What makes a better binder for the YueH-like protein from Bacillales

Our target was the YueH-like protein from Bacillales, and the binder was a small helical protein of 86 residues.

The target sequence: MEDSIIIEKQEKHSELEITPRIEKYIVEHFGDTRYIYVSYDIAVGKPMIVVTFEKDHKDITQSDFDTFITYIKETIELEHATVIVDYWLRDLTFNKKF

The starting binder, our first working design: MSEFEEEIAEVVRKAVKKVLKLPEGMGLSELYPELKGVFKQLLKIAKEKGESPEAAVKVVKEVVKKYNNRNLRNLAALFIGFVLEQ

The predicted pose of the binder on its target:
């Protein structure tokens, strides 16, 4: 698990709280947990969430990704973020900024 | 391989040499300052060649994939984020 300790963040939005919640979401909603890593950090001017799956992880759909974005906005309560779900060594990537 | 792809790949290969000398497992916020200039150069090349930023992203991912290195995977993610913010 990648640890970023240099981020100025509210206790509610600390990396220590965000990363485990995202990992739990992935296990519960995307099934198979063959992911390389999950990163949360403030970069490129706002919070950035990166989820990288192994190439043979089950493909999520656009609907799966949209629901994940809603979870980030409404449950984690991030007002702004760049969110990337990527499949390592494949041309399958979902991303959104809000 | 096109001239565009080769030019992007050359820039990325130089960046790879720098990144491989960095501590492993850097956070995105620590890594980004090291790479921001590279990202500007990649987008400049894309604009000069009339190519999309996404075409540059594809080449970046192709170059870094063989190293199986977290900082380099994060280089690709940071570039995607950089493109989205432009």
């Amino acid at each position: 698990m990648e640890d970023s300790i240099i981020i100025e963040k509210q206790e509610k939005h600390s990396e220590l709280e965000i990363t485990p919640r995202i990992e739990k979401y992935i296990v519960e909603h995307f099934g198979d947990t063959r992911y390389i890593y999950v990163s949360y950090d403030i970069a490129v001017g706002k919070p950035m969430i990166v989820v990288t799956f192994e190439k043979d992880h089950k493909d999520i759909t656009q609907s799966d990704f949209d629901t994940f974005i809603t979870y980030i906005k409404e449950t984690i309560e991030l007002e702004h973020a760049t969110v990337i779900v990527d499949y390592w060594l494949r041309d399958l990537t979902f991303n959104k900024k809000f | 391989m096109s001239e565009f792809e080769e030019e992007i790949a050359e820039v990325v290969r130089k960046a790879v040499k720098k990144v491989l000398k960095l501590p492993e497992g850097m956070g995105l916020s620590e890594l980004y300052p090291e790479l921001k200039g590279v990202f500007k150069q990649l987008l400049k090349i894309a604009k000069e060649k009339g190519e999309s930023p996404e075409a540059a992203v594809k080449v970046v991912k192709e170059v870094v994939k063989k190293y199986n290195n977290r900082n380099l995977r994060n280089l690709a993610a940071l570039f995607i984020g950089f493109v989205l913010e432009q």

Everything I describe here, structures and outcomes alike, was computed; nothing was measured at the bench.

The first mutant carried methionine in place of Leu28, on the binder's second helix. Leu28 lay against the target's Asp41 and Met48, and its backbone hydrogen-bonded to Asp41. The model said this replacement weakened the interface with the target, so the working design stayed as it was. The mutant's predicted placement was too uncertain to give new contacts. Methionine is also nonpolar and similar in size, so simple chemistry doesn't explain the loss.

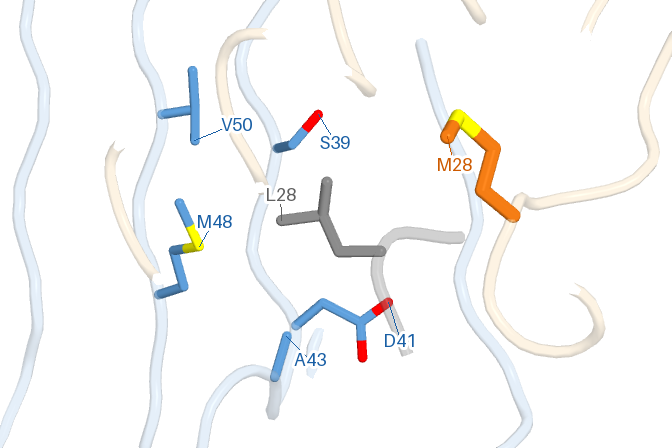
Methionine (orange) in place of Leu28 (gray), laid onto the earlier pose, with the target's Asp41, Met48 and neighbors in blue. In every panel, a dashed line is a polar contact in that particular model; the text follows the consensus of the predictions, so the two can differ.

The next mutant combined three replacements: alanine in place of Val57 on helix 3, and glutamate in place of Ala76 and alanine in place of Gly81, both on helix 4. Val57 and Ala76 had no lasting contact with the target; Gly81 only grazed Val44, Met48, Thr82 and Ile84. Within the binder, this triple change sharply decreased the predicted affinity for the target, and it was set aside. Again the model gave no dependable placement, so the contacts can't tell us which replacement did the harm.

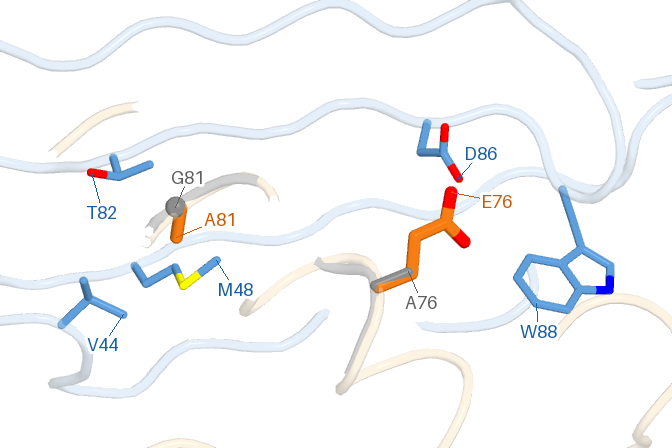
Alanine in place of Gly81 and glutamate in place of Ala76, laid onto the earlier pose, near the target's Val44, Met48, Thr82, Asp86 and Trp88.

We returned to Leu28, this time with alanine in its place. The old residue's contacts were those I described: Asp41 and Met48, plus the backbone hydrogen bond. Against the working design, the alanine mutant was predicted to be worse, and it was not kept. No reliable new contacts emerged. Alanine offers less nonpolar surface to Met48, which may have contributed, though size alone would not account for the methionine result.

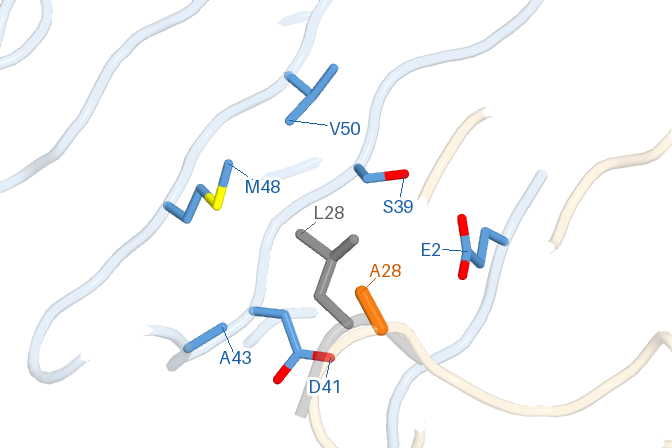
Alanine in place of Leu28, laid onto the earlier pose, with the target's Asp41, Met48 and surrounding residues.

Then came aspartate in place of Leu78, on helix 4. Leu78 sat at the edge of the interface, lightly touching the target's Ala43, Val44 and Met48. The model said this replacement greatly weakened the interface, and the working design was unchanged. We had no trustworthy contacts for the new side chain. The likely reason is charge: aspartate would bring a negative group to a largely nonpolar patch.

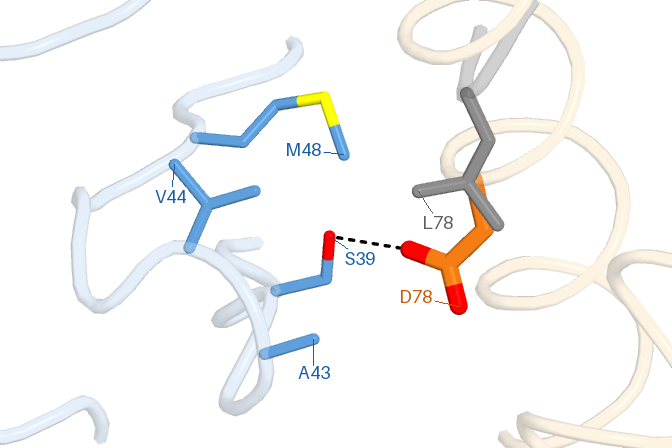
Aspartate in place of Leu78, near the target's Ala43, Val44 and Met48.

The next mutant had arginine in place of Lys65, on helix 3. Lys65 had rested against the target's Leu89. Within the binder, this change increased the predicted affinity for the target, and the mutant became the working design. Arg65 now lay against both Trp88 and Leu89 and hydrogen-bonded to the backbone of Trp88. Nearby, Lys58 met Asp91, and Lys61 hydrogen-bonded to the backbone of Arg90. Arginine's larger, flat charged group probably suited this spot, since it can lie against an aromatic ring and still hydrogen-bond.

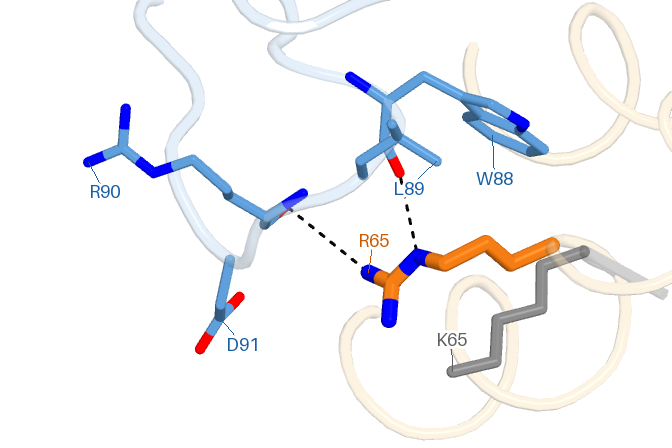
Arginine in place of Lys65, with the target's Trp88, Leu89, Arg90 and Asp91.

From there, another triple: alanine in place of Ser29 and glutamine in place of Tyr32, both on helix 2, with alanine in place of Arg70 on helix 4. Ser29 hydrogen-bonded to Asp41, Tyr32 covered Ala43 and Val44, and Arg70 lay along Tyr35 and Tyr37. Compared with the working design, this mutant was predicted to be worse, and it was dropped. The whole binder shifted. Ala29 just brushed Tyr37, Gln32 hydrogen-bonded to Tyr37, and Ala70 kept only Tyr35. Contacts from Leu28, Lys58 and Lys61 were also lost. Less side-chain surface and a missing polar contact may explain it, but the three effects can't be separated.

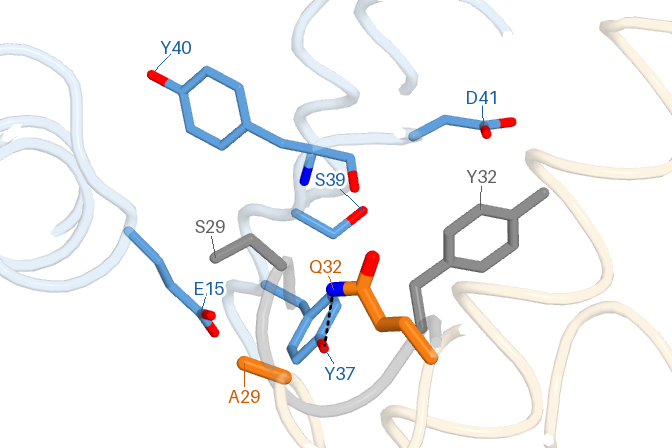
Glutamine in place of Tyr32 and alanine in place of Ser29, with the old binder laid onto the new pose, near the target's Tyr37, Ser39 and Asp41.

Next we looked at serine in place of Arg65, the arginine gained two mutants earlier. It held Trp88 and Leu89 and hydrogen-bonded to the backbone of Trp88. The model said this replacement weakened the interface by a wide margin, and Arg65 stayed. The serine mutant had no dependable pose. Serine is short and uncharged, so it probably could not replace what arginine supplied.

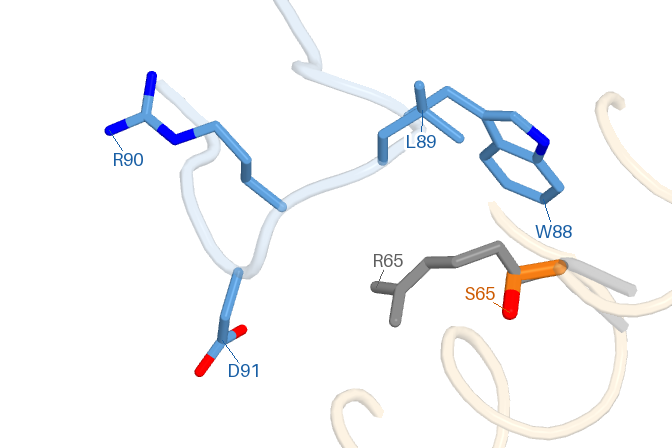
Serine in place of Arg65, laid onto the earlier pose, with the target's Trp88, Leu89, Arg90 and Asp91.

The following mutant had isoleucine in place of Arg73, on helix 4. Arg73 contacted Glu54 and Trp88 and formed a salt bridge with Glu54. Within the binder, this change greatly decreased the predicted affinity for the target, and it was not carried forward. The binder shifted; Ile73 still touched Trp88, and Leu84 gained Ile84, but contacts from Leu28, Lys58 and Lys61 disappeared. Isoleucine has no charge to pair with Glu54, a plausible part of the loss.

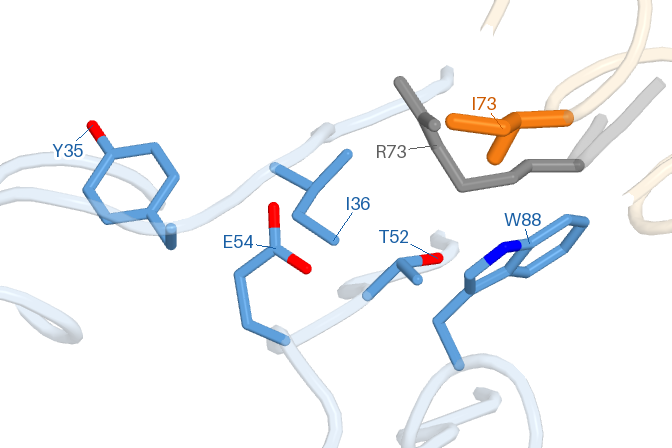
Isoleucine in place of Arg73, with the target's Tyr35, Thr52, Glu54 and Trp88 among the residues drawn.

Then tyrosine in place of Ala76, on helix 4. In the working design, Ala76 made a small contact with Trp88. Measured against that design, the tyrosine mutant was predicted to be far better, and it became the working design. Tyr76 lay against Trp88 and hydrogen-bonded to Thr93. Arg65 exchanged its hydrogen bond to Trp88's backbone for a salt bridge with Asp91, and Glu85 reached Lys46, while contacts from Leu28 and Lys58 were lost. Tyrosine probably helped by pairing an aromatic ring with a polar group.

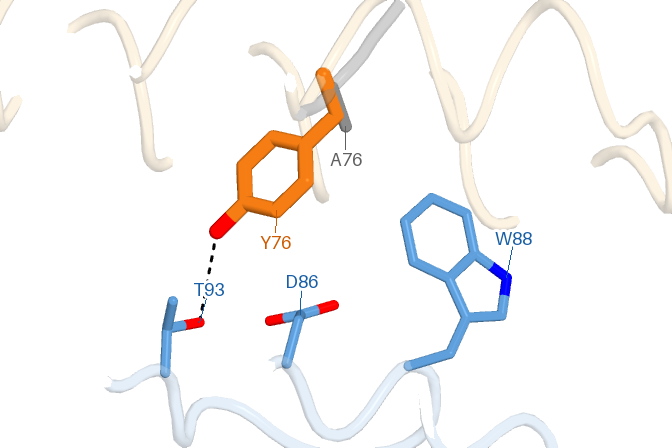
Tyrosine in place of Ala76, with the target's Asp86, Trp88 and Thr93.

The next triple put alanine in place of Val64 on helix 3, and tyrosine in place of Ala77 and alanine in place of Gly81 on helix 4. Val64 touched Trp88, Ala77 touched Val50, and Gly81 grazed Val44, Met48 and Thr82. The model said this combination strengthened the interface, and it was carried forward. Tyr77 spread over Val50, Thr52, Ile84 and Asp86, with hydrogen bonds to Thr52 and Asp86. Ala81 settled on Val44 and Met48, and Leu28 and Leu78 met Met48. Ala64 kept only a faint contact with Trp88, and Arg73 lost its salt bridge with Glu54. Tyr77's mix of aromatic and polar contacts is a likely contributor, but no single replacement can claim the gain.

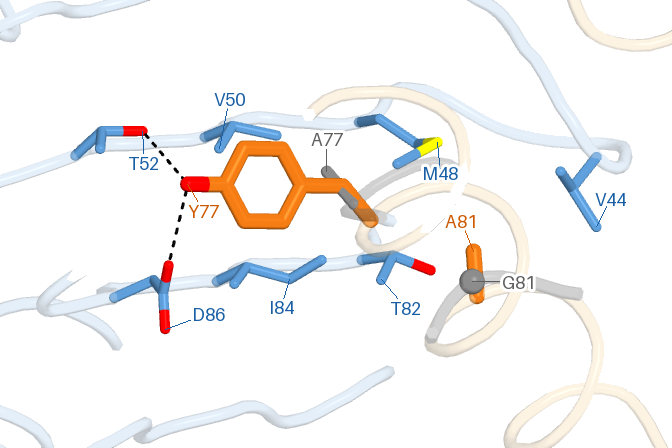
Tyrosine in place of Ala77 and alanine in place of Gly81, with the target's Val44, Met48, Val50, Thr52 and Asp86 among the residues drawn.

Next, threonine in place of Ile80, on helix 4. Ile80 lay against Ile84 and Asn95. Within the binder, this change left the predicted affinity for the target about the same, so the working design kept isoleucine. Thr80 touched the same two residues, though Tyr76 lost its hydrogen bond to Thr93. Threonine is smaller but keeps some nonpolar surface, which may be enough here.

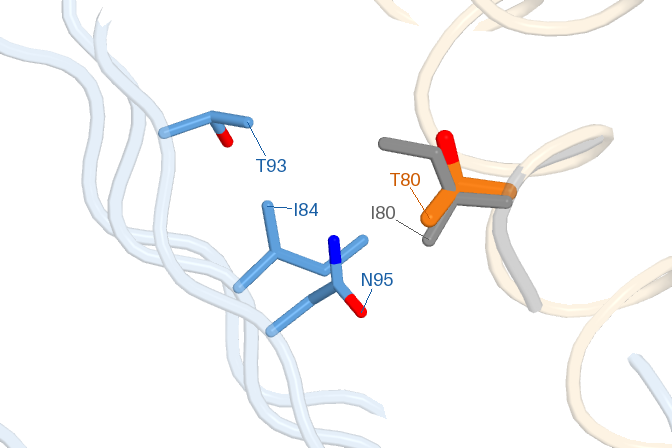
Threonine in place of Ile80, with the target's Ile84, Thr93 and Asn95.

Then a helix 4 triple: leucine in place of Tyr77, isoleucine in place of Phe82 and tryptophan in place of Leu84. Tyr77 had the broad contacts just described, Phe82 grazed Val44, and Leu84 touched Asn95 and Lys97, with a backbone hydrogen bond to Lys97. Compared with the working design, this mutant was predicted to be far worse, and it was rejected. Leu77 kept Val50 and Asp86 but no hydrogen bonds. Ile82 lost its target contact, and Trp84 kept Asn95 and the backbone bond. Arg73 regained Glu54 and Tyr76 hydrogen-bonded to Asp86, yet contacts from Ile80, Ala81 and Glu85 were lost. Leucine's lack of a polar group may have mattered, though the changes came together.

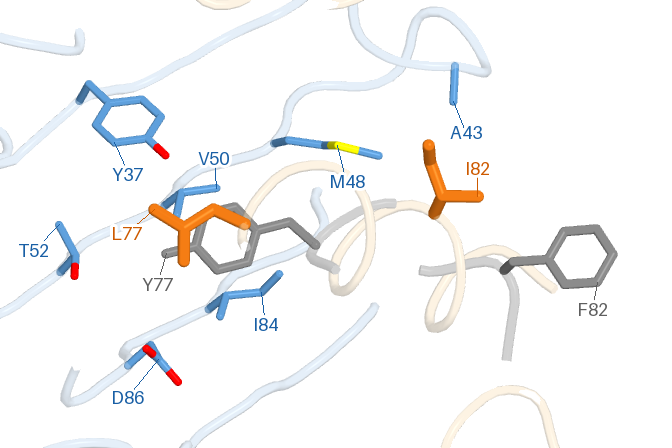
Leucine in place of Tyr77 and isoleucine in place of Phe82, with the target's Val50, Thr52, Ile84 and Asp86 among the residues drawn.

Another triple followed: lysine in place of Arg65, lysine in place of Tyr76 and alanine in place of Tyr77. Arg65 held Trp88 and Asp91, Tyr76 held Trp88 and Thr93, and Tyr77 covered its four residues. The model said these replacements weakened the interface greatly, and none was kept. Lys65 touched only Leu89, Lys76 formed a salt bridge with Asp86, and Ala77 kept only Val50. Lys61 lost its contacts with Asp86, Tyr87 and Trp88. The new salt bridge evidently did not make up for the lost aromatic surface and polar contacts, though we can't apportion the damage.

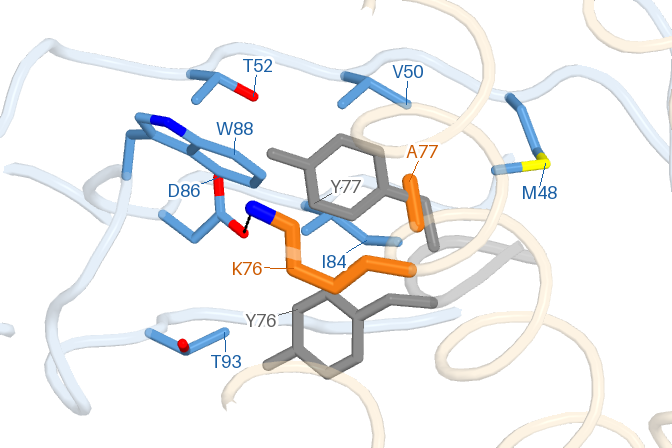
Alanine in place of Tyr77 and lysine in place of Tyr76, with the target's Val50, Thr52, Asp86, Trp88 and Thr93 among the residues drawn.

On helix 3, the next mutant had leucine in place of Lys61, tryptophan in place of Ala64 and phenylalanine in place of Arg65. Lys61 bridged to Asp86, touched Trp88 and hydrogen-bonded to Thr93 and the backbones of Tyr87 and Arg90. Ala64 brushed Trp88; Arg65 held Trp88 and Asp91. Within the binder, this change decreased the predicted affinity for the target, and it was dropped. Leu61 touched Asp91, Trp64 covered Trp88 and Leu89, and Phe65 met Leu89 and Arg90. Tyr76 lost Trp88, and Tyr77 lost its packing against Thr52. Removing two positive charges near Asp86 and Asp91 is a likely cost, even with added aromatic surface.

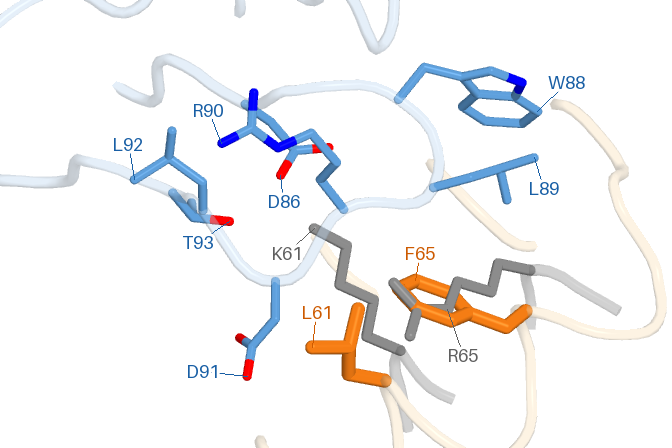
Leucine in place of Lys61 and phenylalanine in place of Arg65, with the target's Asp86, Trp88, Leu89, Asp91 and Thr93 among the residues drawn.

We then had alanine in place of Gly27, in the loop before helix 2, with alanine in place of Tyr76 and isoleucine in place of Leu78. Gly27 brushed Asp41, Tyr76 held Trp88 and Thr93, and Leu78 touched Met48. Against the working design, this mutant was predicted to be worse, and it was not kept. Ala27 and Ile78 preserved the old contacts, but Ala76 touched Leu89 instead. Arg65 gained Leu89 and Ala81 gained Thr82, while Lys61 lost Tyr87 and Trp88, and Tyr77 lost packing on Thr52. Losing tyrosine's ring and polar group may have contributed, but the test was a combined one.

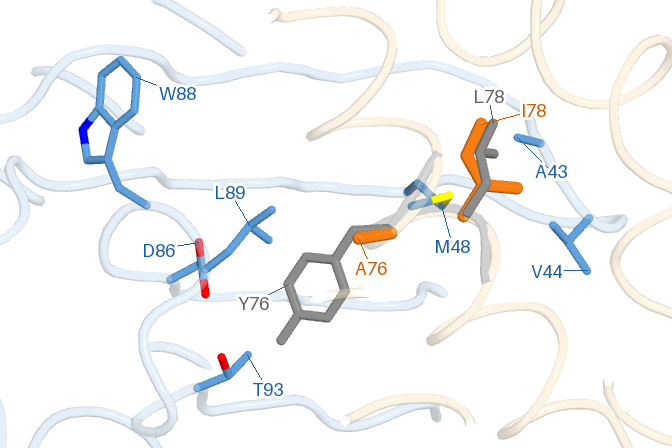
Isoleucine in place of Leu78 and alanine in place of Tyr76, with the target's Met48, Trp88, Leu89 and Thr93 among the residues drawn.

The last mutant put tyrosine in place of Ile80, which lay against Ile84 and Asn95. The model said this replacement greatly weakened the interface, and isoleucine stayed. Yet Tyr80 touched Ile84, Thr93 and Asn95 and hydrogen-bonded to Asn95. Arg65 touched Leu89, Asn74 bonded to Tyr37, and Phe82 met Val44. Against that, Arg65 lost Asp91, Tyr76 lost its bond to Thr93, and Leu84 lost Lys97. Tyrosine's extra bulk may have disturbed these neighbors, but the contacts alone don't explain so large a drop.

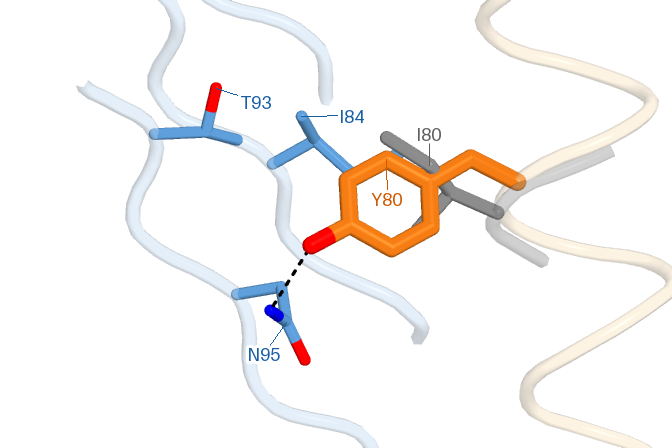
Tyrosine in place of Ile80, with the target's Ile84, Thr93 and Asn95.

The overall best was therefore the design with Arg65, Tyr76, Ala64, Tyr77 and Ala81, predicted to be far better than the start: MSEFEEEIAEVVRKAVKKVLKLPEGMGLSELYPELKGVFKQLLKIAKEKGESPEAAVKVVKEVARKYNNRNLRNLYYLFIAFVLEQ

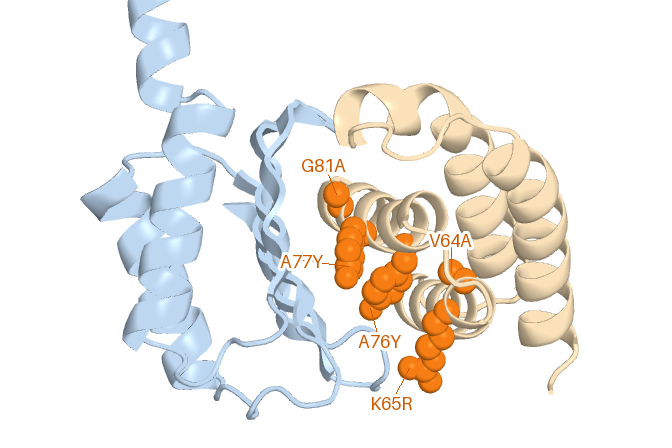
The whole final complex, with the target pale blue, the binder pale orange and the side chains changed from the start shown as orange spheres.

So what does this target want from a binder? The predictions favor arginine at 65, long and positively charged, beside Trp88 and Asp91; serine there was much worse, and lysine or phenylalanine did no better in combinations. They favor tyrosine at 76, against Trp88 and within reach of Thr93. Tyrosine at 77 also looks favorable across Val50, Thr52, Ile84 and Asp86, but its evidence comes only from combined changes. Keep Leu28 near Asp41 and Met48, and keep position 78 nonpolar. Arg73 looks worth keeping, although its salt bridge with Glu54 was absent from the best design. Lys61 suits the acidic, polar surroundings of Asp86, though its removal was tested only in company. At 80, a modest side chain such as isoleucine or threonine is favored over tyrosine. Above all, avoid a negative charge by Met48, and don't assume that one new hydrogen bond or salt bridge will pay for contacts lost elsewhere.